# Shaping a minibinder for the bacterial ribonuclease P protein

The target is the protein component of bacterial ribonuclease P.

Target sequence: MDNDLYLKISSSTKQTFNHANKLIQKNLRVLYMDNGLSHSRIAIQISKKAVKLAVTRNRIRRTIRESFRSILTELPPYDMLVLITSKISSEKHEISDILMQEWILSIKSLQQYQS

Starting binder: SKEAKEIVKEIEKAMKNLKKEAEKLLKKVKKAGKGDTKKYKELKKEYDEKVKEYDSLAESYVSGNINVDELDDLVDEVFNDTDLIIDYLLLMLQ

Structure prediction before any mutation:
């Protein structure tokens, strides 16, 4: 139970991230902090303002989760909150690709192989 | 409208694919002797109730009686429940 990979998003969960470290991309932010566990955990918030349709938000969330699981052993043990909460000015068909690129850049910064 | 029917088709394709994923996981959980848990049954009941509500709202949306925003909140809930089911089944297979 306590070793779950996925955090629940609530007002109290968001408050614990108020003083977290930040990786800021154009359309995506990653808040992160040491968790004292043996592995990272993640929560992902995607607003309707950023991505209008729930079916699209779900697809993006699941894709980020799959990426997170594939690199889990390469991350320091962080609790992570991914925020996609502001309007994205790009074309609708490009939004998923843009967000995945920004996610990849963010996790590259966090991985132990950065110079 | 044509746009509304396309959006509903996309939603229902995604729901079908996730349902198949959940059924595959459930089969594996049952083979491991764990497929009859109280938590899974509770999640499935909530999911089934929301899918019934979805069917009614999707018809209204295609007919032009409600806008996409009114349907979208329920779709989000359906997908959240699907995620809970899949996450729970994966946890049982660890």
């Amino acid at each position: 139970m306590d070793n779950d990979l996925y955090l629940k998003i609530s007002s109290s969960t968001k408050q614990t991230f108020n003083h977290a470290n930040k990786l800021i991309q154009k359309n995506l932010r990653v808040l992160y902090m040491d968790n004292g566990l043996s592995h990272s955990r993640i929560a992902i918030q995607i607003s309707k303002k950023a991505v209008k349709l729930a079916v699209t938000r779900n697809r993006i969330r699941r894709t980020i989760r799959e990426s997170f699981r594939s690199i889990l052993t390469e991350l320091p043990p962080y609790d992570m909150l991914v925020l996609i909460t502001s309007k994205i000015s790009s074309e609708k068909h490009e939004i998923s690709d843009i967000l995945m690129q920004e996610w990849i850049l963010s996790i590259k910064s966090l991985q132990q192989y950065q110079s | 409208s044509k746009e509304a029917k396309e959006i509903v088709k996309e939603i229902e394709k995604a729901m079908k694919n996730l349902k198949k994923e959940a059924e595959k996981l459930l089969k594996k959980v049952k083979k491991a002797g764990k497929g009859d848990t109280k938590k899974y049954k509770e999640l499935k009941k909530e999911y089934d109730e929301k899918v019934k509500e979805y069917d009614s709202l999707a018809e209204s949306y295609v007919s032009g009686n409600i806008n996409v925003d009114e349907l979208d909140d329920l779709v989000d809930e359906v997908f959240n429940d699907t995620d809970l089911i899949i996450d729970y089944l994966l946890l049982m297979l660890q």

All structures and outcomes here are computed, not measured, with each effect coming from a comparison of predicted interfaces.

## Around the binder's third helix

Would N65K with D81I likely compromise the binder's hold on the target?

Prediction: Unlikely; the hold would probably tighten. Binder positions 65, in a loop, and 81, in helix 3, make no lasting target contact before or after, so contacts don't explain the gain. This mutant replaces the starting design as the incumbent, the best so far.

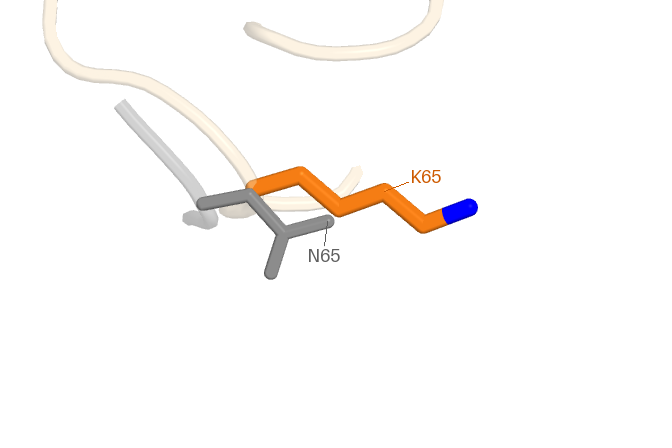
N65K, with no target residue near enough to draw; close-ups show old side chains in gray, new ones in orange and target residues in blue. Only one of the repeated predictions is pictured each time, with dashes for its possible hydrogen bonds; the description keeps to bonds found in a majority of the models.

Does the E21D, D72V mutant retain less affinity than the incumbent?

Prediction: No, it retains about the same. In helix 1, the shorter Asp21 keeps the salt bridge to target Arg62. In helix 3, Asp72 lies against target Leu53 and Ala54, hydrogen-bonds to the Ala54 backbone and pairs with Arg57; valine trades all this for contact with Lys48. The binder shifts and its Glu10 takes over the Leu53 and Ala54 contacts, perhaps compensating. The incumbent stays.

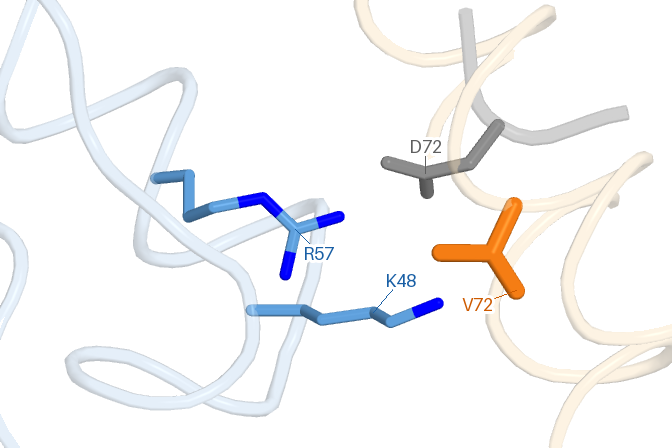
D72V with target Lys48 and Arg57, the old binder overlaid on the new pose.

What is the expected affinity change for D72P with L91Y?

Prediction: A large decrease. The mutant cannot be placed reliably on the target. Proline removes Asp72's charge and may distort helix 3, while tyrosine enlarges a leucine that touches target Asn3. Either could be responsible.

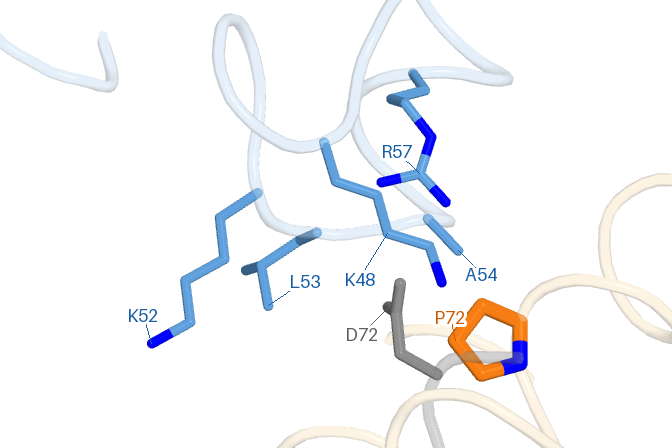
D72P near target Leu53, Ala54 and Arg57.

## Facing the target's Lys52 to Asn58 stretch

Would A14K with V68S likely weaken the binder's grip?

Prediction: Yes, it would likely loosen. Binder Ala14 only grazes target Val55, whereas lysine rests against it and hydrogen-bonds to Asn58. In helix 3, serine gives up Val68's light touch on target Lys52 and Leu53. Polar contacts appear elsewhere, but binder Glu10 and Ile11 leave Val55 and Asp72 leaves Leu53, suggesting that lost nonpolar contact outweighs them.

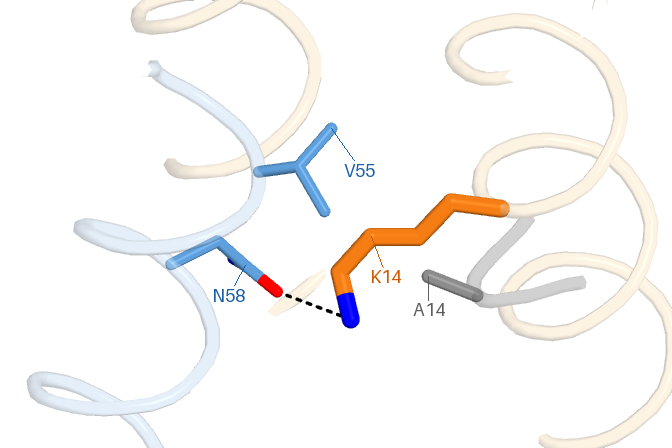
A14K beside target Val55 and Asn58.

Does the E21D, V68Q mutant keep less affinity than the incumbent?

Prediction: Yes, it keeps less. Binder Gln68 meets target Leu53 more fully than valine does, but Asp21 now misses target Arg62. Binder Asp72 also loses Leu53 and Arg57, and Asp76 loses Ala54, so one improved contact seems poor compensation.

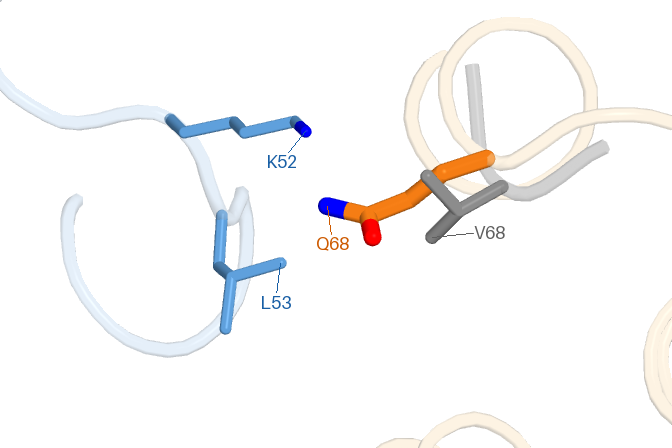
V68Q beside target Lys52 and Leu53.

How is affinity expected to change with F79N and D83E?

Prediction: It falls sharply. No dependable binding position emerges. Binder Phe79 covers target Ala54, Val55 and Asn58, a surface too broad for a small, polar asparagine. Binder Asp83 hydrogen-bonds to Asn58 and pairs with Arg61, Arg62 and Arg65; glutamate keeps the charge but may overreach.

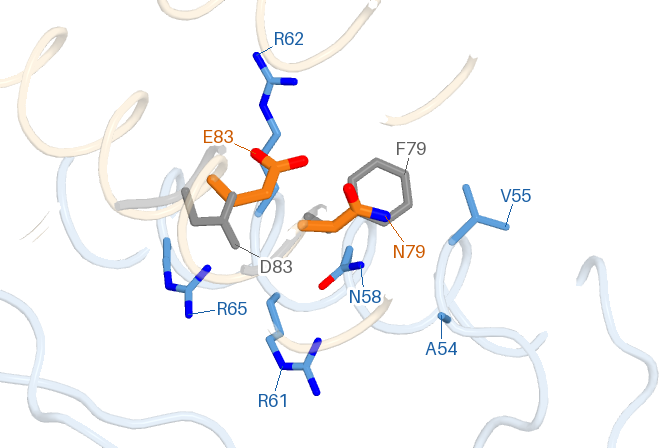
F79N and D83E with target Ala54, Val55, Asn58, Arg61, Arg62 and Arg65.

Would D72S with F79Y likely compromise the hold?

Prediction: Yes, severely. The modelled placement becomes uncertain. Serine cannot replace binder Asp72's salt bridge to target Arg57, and tyrosine adds a hydroxyl to the ring covering target Ala54 and Val55. Burying that polar group could be costly, though the two effects cannot be separated.

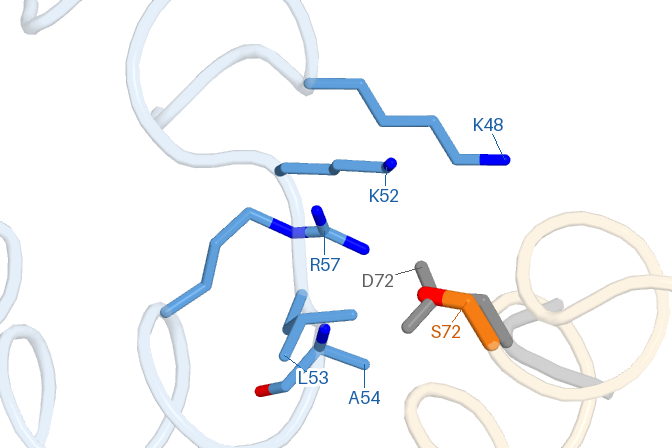
D72S near target Leu53, Ala54 and Arg57, overlaid on the incumbent's pose.

Does the D72E, D76G mutant retain less affinity than the incumbent?

Prediction: Yes, far less. Binder Glu72 keeps the contact and backbone hydrogen bond with target Ala54 but loses Leu53 and Arg57. Glycine removes Asp76's own bridge to Arg57 and only brushes Ala54. That arginine loses both acidic partners, and glycine may also loosen the helix.

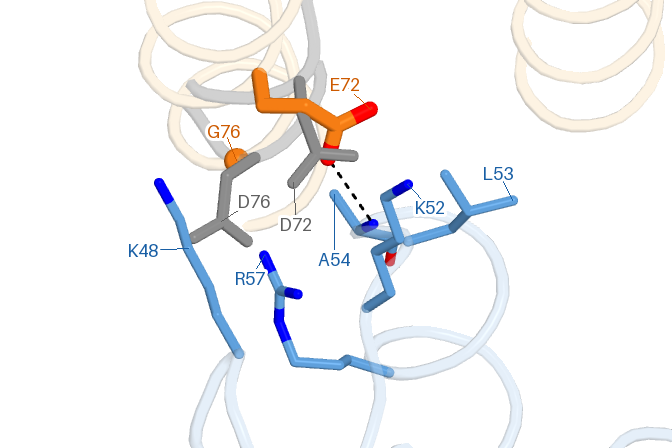
D72E and D76G with target Leu53, Ala54 and Arg57.

## Helix 1 and the central aspartates

What affinity change is expected for E10K with E21P?

Prediction: A large increase. Binder Lys10 rests on target Val55 as glutamate did, while Pro21 gives up the Arg62 salt bridge. Binder Ala14 settles against Val55, and Asp72 and the Asp69 backbone engage target Lys48; binder Ile11, Leu18 and Val75 lose contacts. A subtle reseating may explain the gain, but neither mutation can be credited alone. This mutant becomes the incumbent.

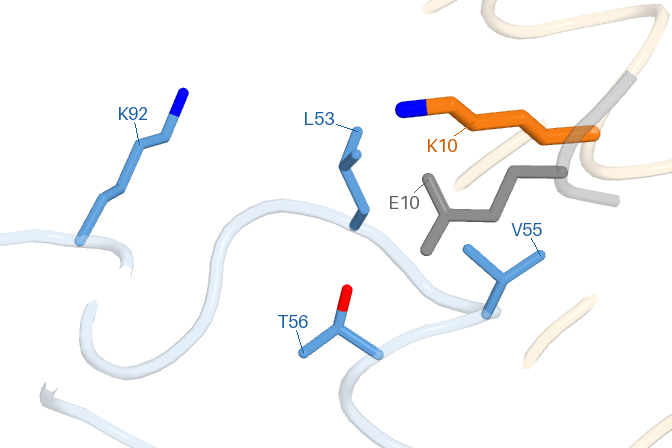
E10K near target Leu53, Val55 and Thr56.

Would D72L with L84Q likely weaken the hold?

Prediction: Yes, greatly. The complex has no convincing arrangement. Leucine cannot supply binder Asp72's salt bridges, now to both target Lys48 and Arg57. Farther along helix 3, glutamine puts a polar group where Leu84 nestles against target Tyr6 and Arg65.

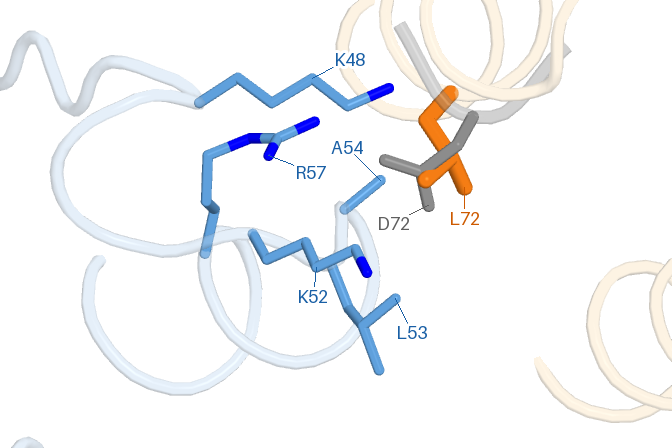
D72L near target Lys48 and Arg57, overlaid on the incumbent's pose.

## Toward the target's N-terminus

Does the D72Y, D87W mutant keep less affinity than the incumbent?

Prediction: Yes, much less. Its position on the target is unresolved. Binder Asp87 touches and hydrogen-bonds to target Tyr6 and pairs with Arg69. Replacing it and Asp72 with bulky rings removes two charges that suit this basic surface, and may crowd it too.

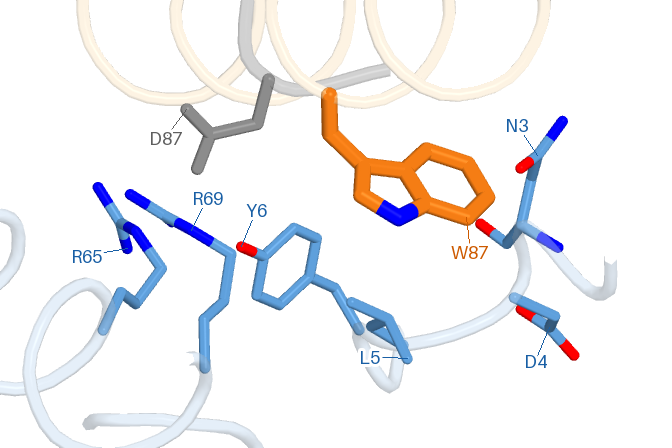
D87W near target Tyr6, Arg65 and Arg69, overlaid on the incumbent's pose.

What is the expected affinity change for K10E with Y88E?

Prediction: A steep decrease. Restoring binder Glu10 keeps the Val55 contact and adds a salt bridge to target Arg59. But binder Tyr88 leans on target Tyr6 and hydrogen-bonds to its backbone, and glutamate does neither. Binder Asp69 also releases target Lys48. The missing ring plausibly matters, although the reversal at position 10 may contribute.

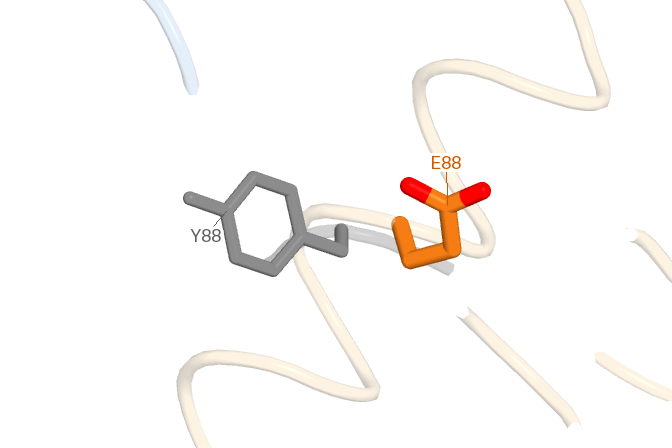
Y88E, the old binder overlaid on the new pose, with no target residue near enough to draw.

Would N80Y with L84M likely compromise the grip?

Prediction: Yes, substantially. Binder Asn80 hydrogen-bonds to target Arg61 and Arg65; tyrosine still touches Arg61 but forms neither bond. Met84 drops leucine's contacts with target Tyr6 and Arg65, and binder Leu91 parts from target Leu5. Nonpolar character alone seems insufficient at position 84.

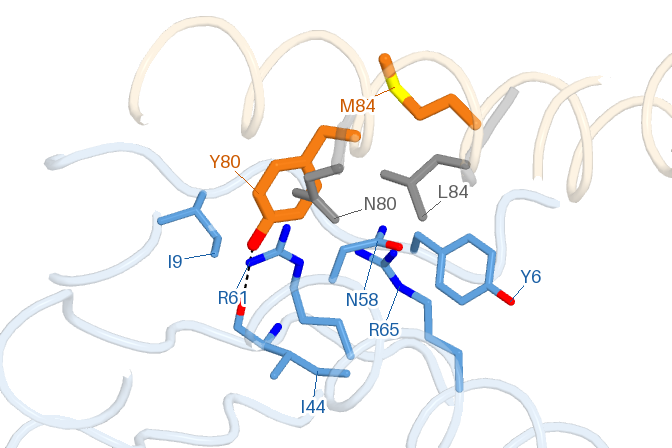
N80Y and L84M with target Tyr6, Arg61 and Arg65.

## Along the target's arginine-rich helix

Does the L18D, D72K mutant retain less affinity than the incumbent?

Prediction: Yes, far less. No trustworthy placement is found. Lys72 brings a positive charge toward target Lys48 and Arg57, inviting repulsion. Binder Leu18 only skims target Asn58 and Arg62, but aspartate there could destabilize helix 1.

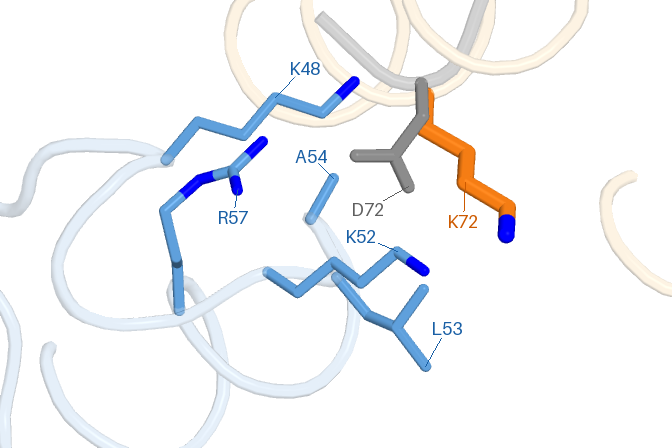
D72K near target Lys48 and Arg57, overlaid on the incumbent's pose.

How is affinity expected to change with A14I and L18V?

Prediction: It drops steeply. Binder Ile14 still contacts target Val55, while Val18 loses leucine's faint contacts. Binder Tyr88 gains target Asp4, but Ile7 and Asp72 leave Leu53 and Lys10 leaves Val55. As with lysine earlier, extra bulk at position 14 may push neighbors off the target.

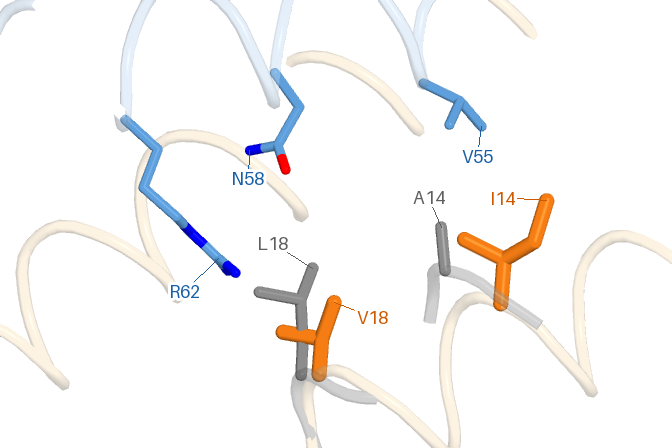
A14I and L18V with target Val55, Asn58 and Arg62.

Would I11T with D83V likely weaken the hold?

Prediction: Yes, markedly. Binder position 11 grazes target Val55 either way, but valine cannot make Asp83's hydrogen bond to target Asn58 or salt bridge to Arg62. The binder shifts: Val75 and Asp76 gain target Ala54, while Lys10 and Ala14 lose Val55 and Asp69 loses Lys48. Asp83 may help fix the alignment.

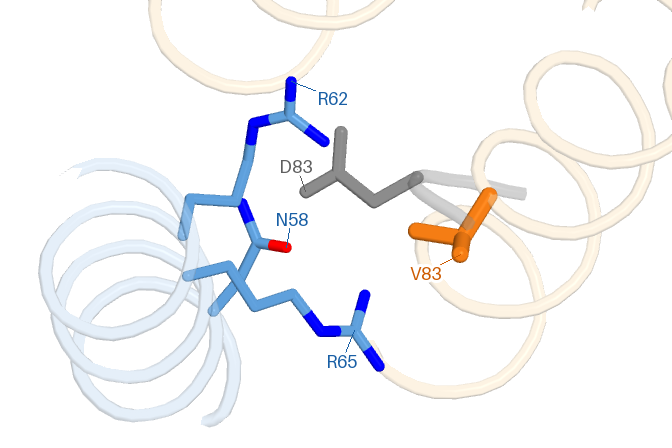
D83V beside target Asn58, Arg62 and Arg65.

Does the D73Q, D76F mutant keep less affinity than the incumbent?

Prediction: Yes, much less. The binder finds no clear seat. Its Asp73 only brushes target Lys48, but Asp76 pairs with both Arg57 and Arg61. Phenylalanine cannot form those salt bridges, making it the likelier cause.

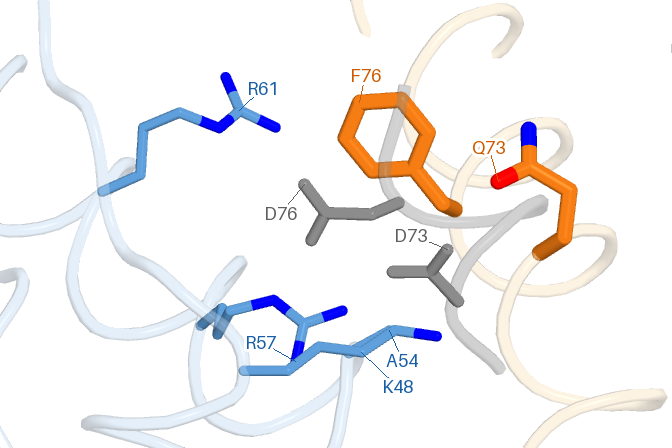
D73Q and D76F with target Lys48, Arg57 and Arg61.

## What this target wants

The best design carries N65K, D81I, E10K and E21P. Its interface is confidently modelled, and it is predicted to bind far better than the start.

Final binder: SKEAKEIVKKIEKAMKNLKKPAEKLLKKVKKAGKGDTKKYKELKKEYDEKVKEYDSLAESYVSGKINVDELDDLVDEVFNITDLIIDYLLLMLQ

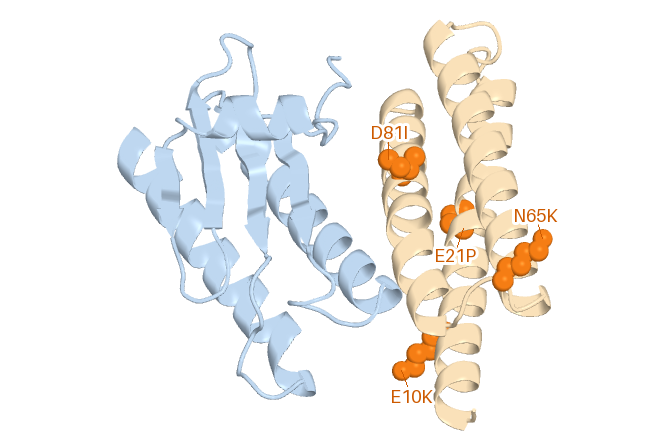
The final complex, with the target pale blue, the binder pale orange and mutated side chains as orange spheres.

The predictions favor short acidic side chains along binder helix 3: Asp72 for target Lys48 and Arg57, Asp76 for Arg57 and Arg61, Asp83 for Asn58 and Arg62, and Asp87 for Tyr6 and Arg69. Between them, binder Asn80 supplies hydrogen bonds to Arg61 and Arg65.

They also favor closely fitted nonpolar contacts. Binder Phe79 covers target Ala54 and Val55, Leu84 and Tyr88 meet Tyr6, and Leu91 meets Leu5. From helix 1, Ile7 touches target Leu53, while Lys10 and a small Ala14 rest on Val55.

Because mutations come in pairs, single-position lessons remain inferences. Still, the predictions argue against enlarging binder Ala14, replacing Phe79, Leu84 or Tyr88, or disturbing Asn80 and those four aspartates, with D72V tolerated only in a shifted pose. Not every salt bridge needs keeping: the best design does without the two that helix 1 makes at the start.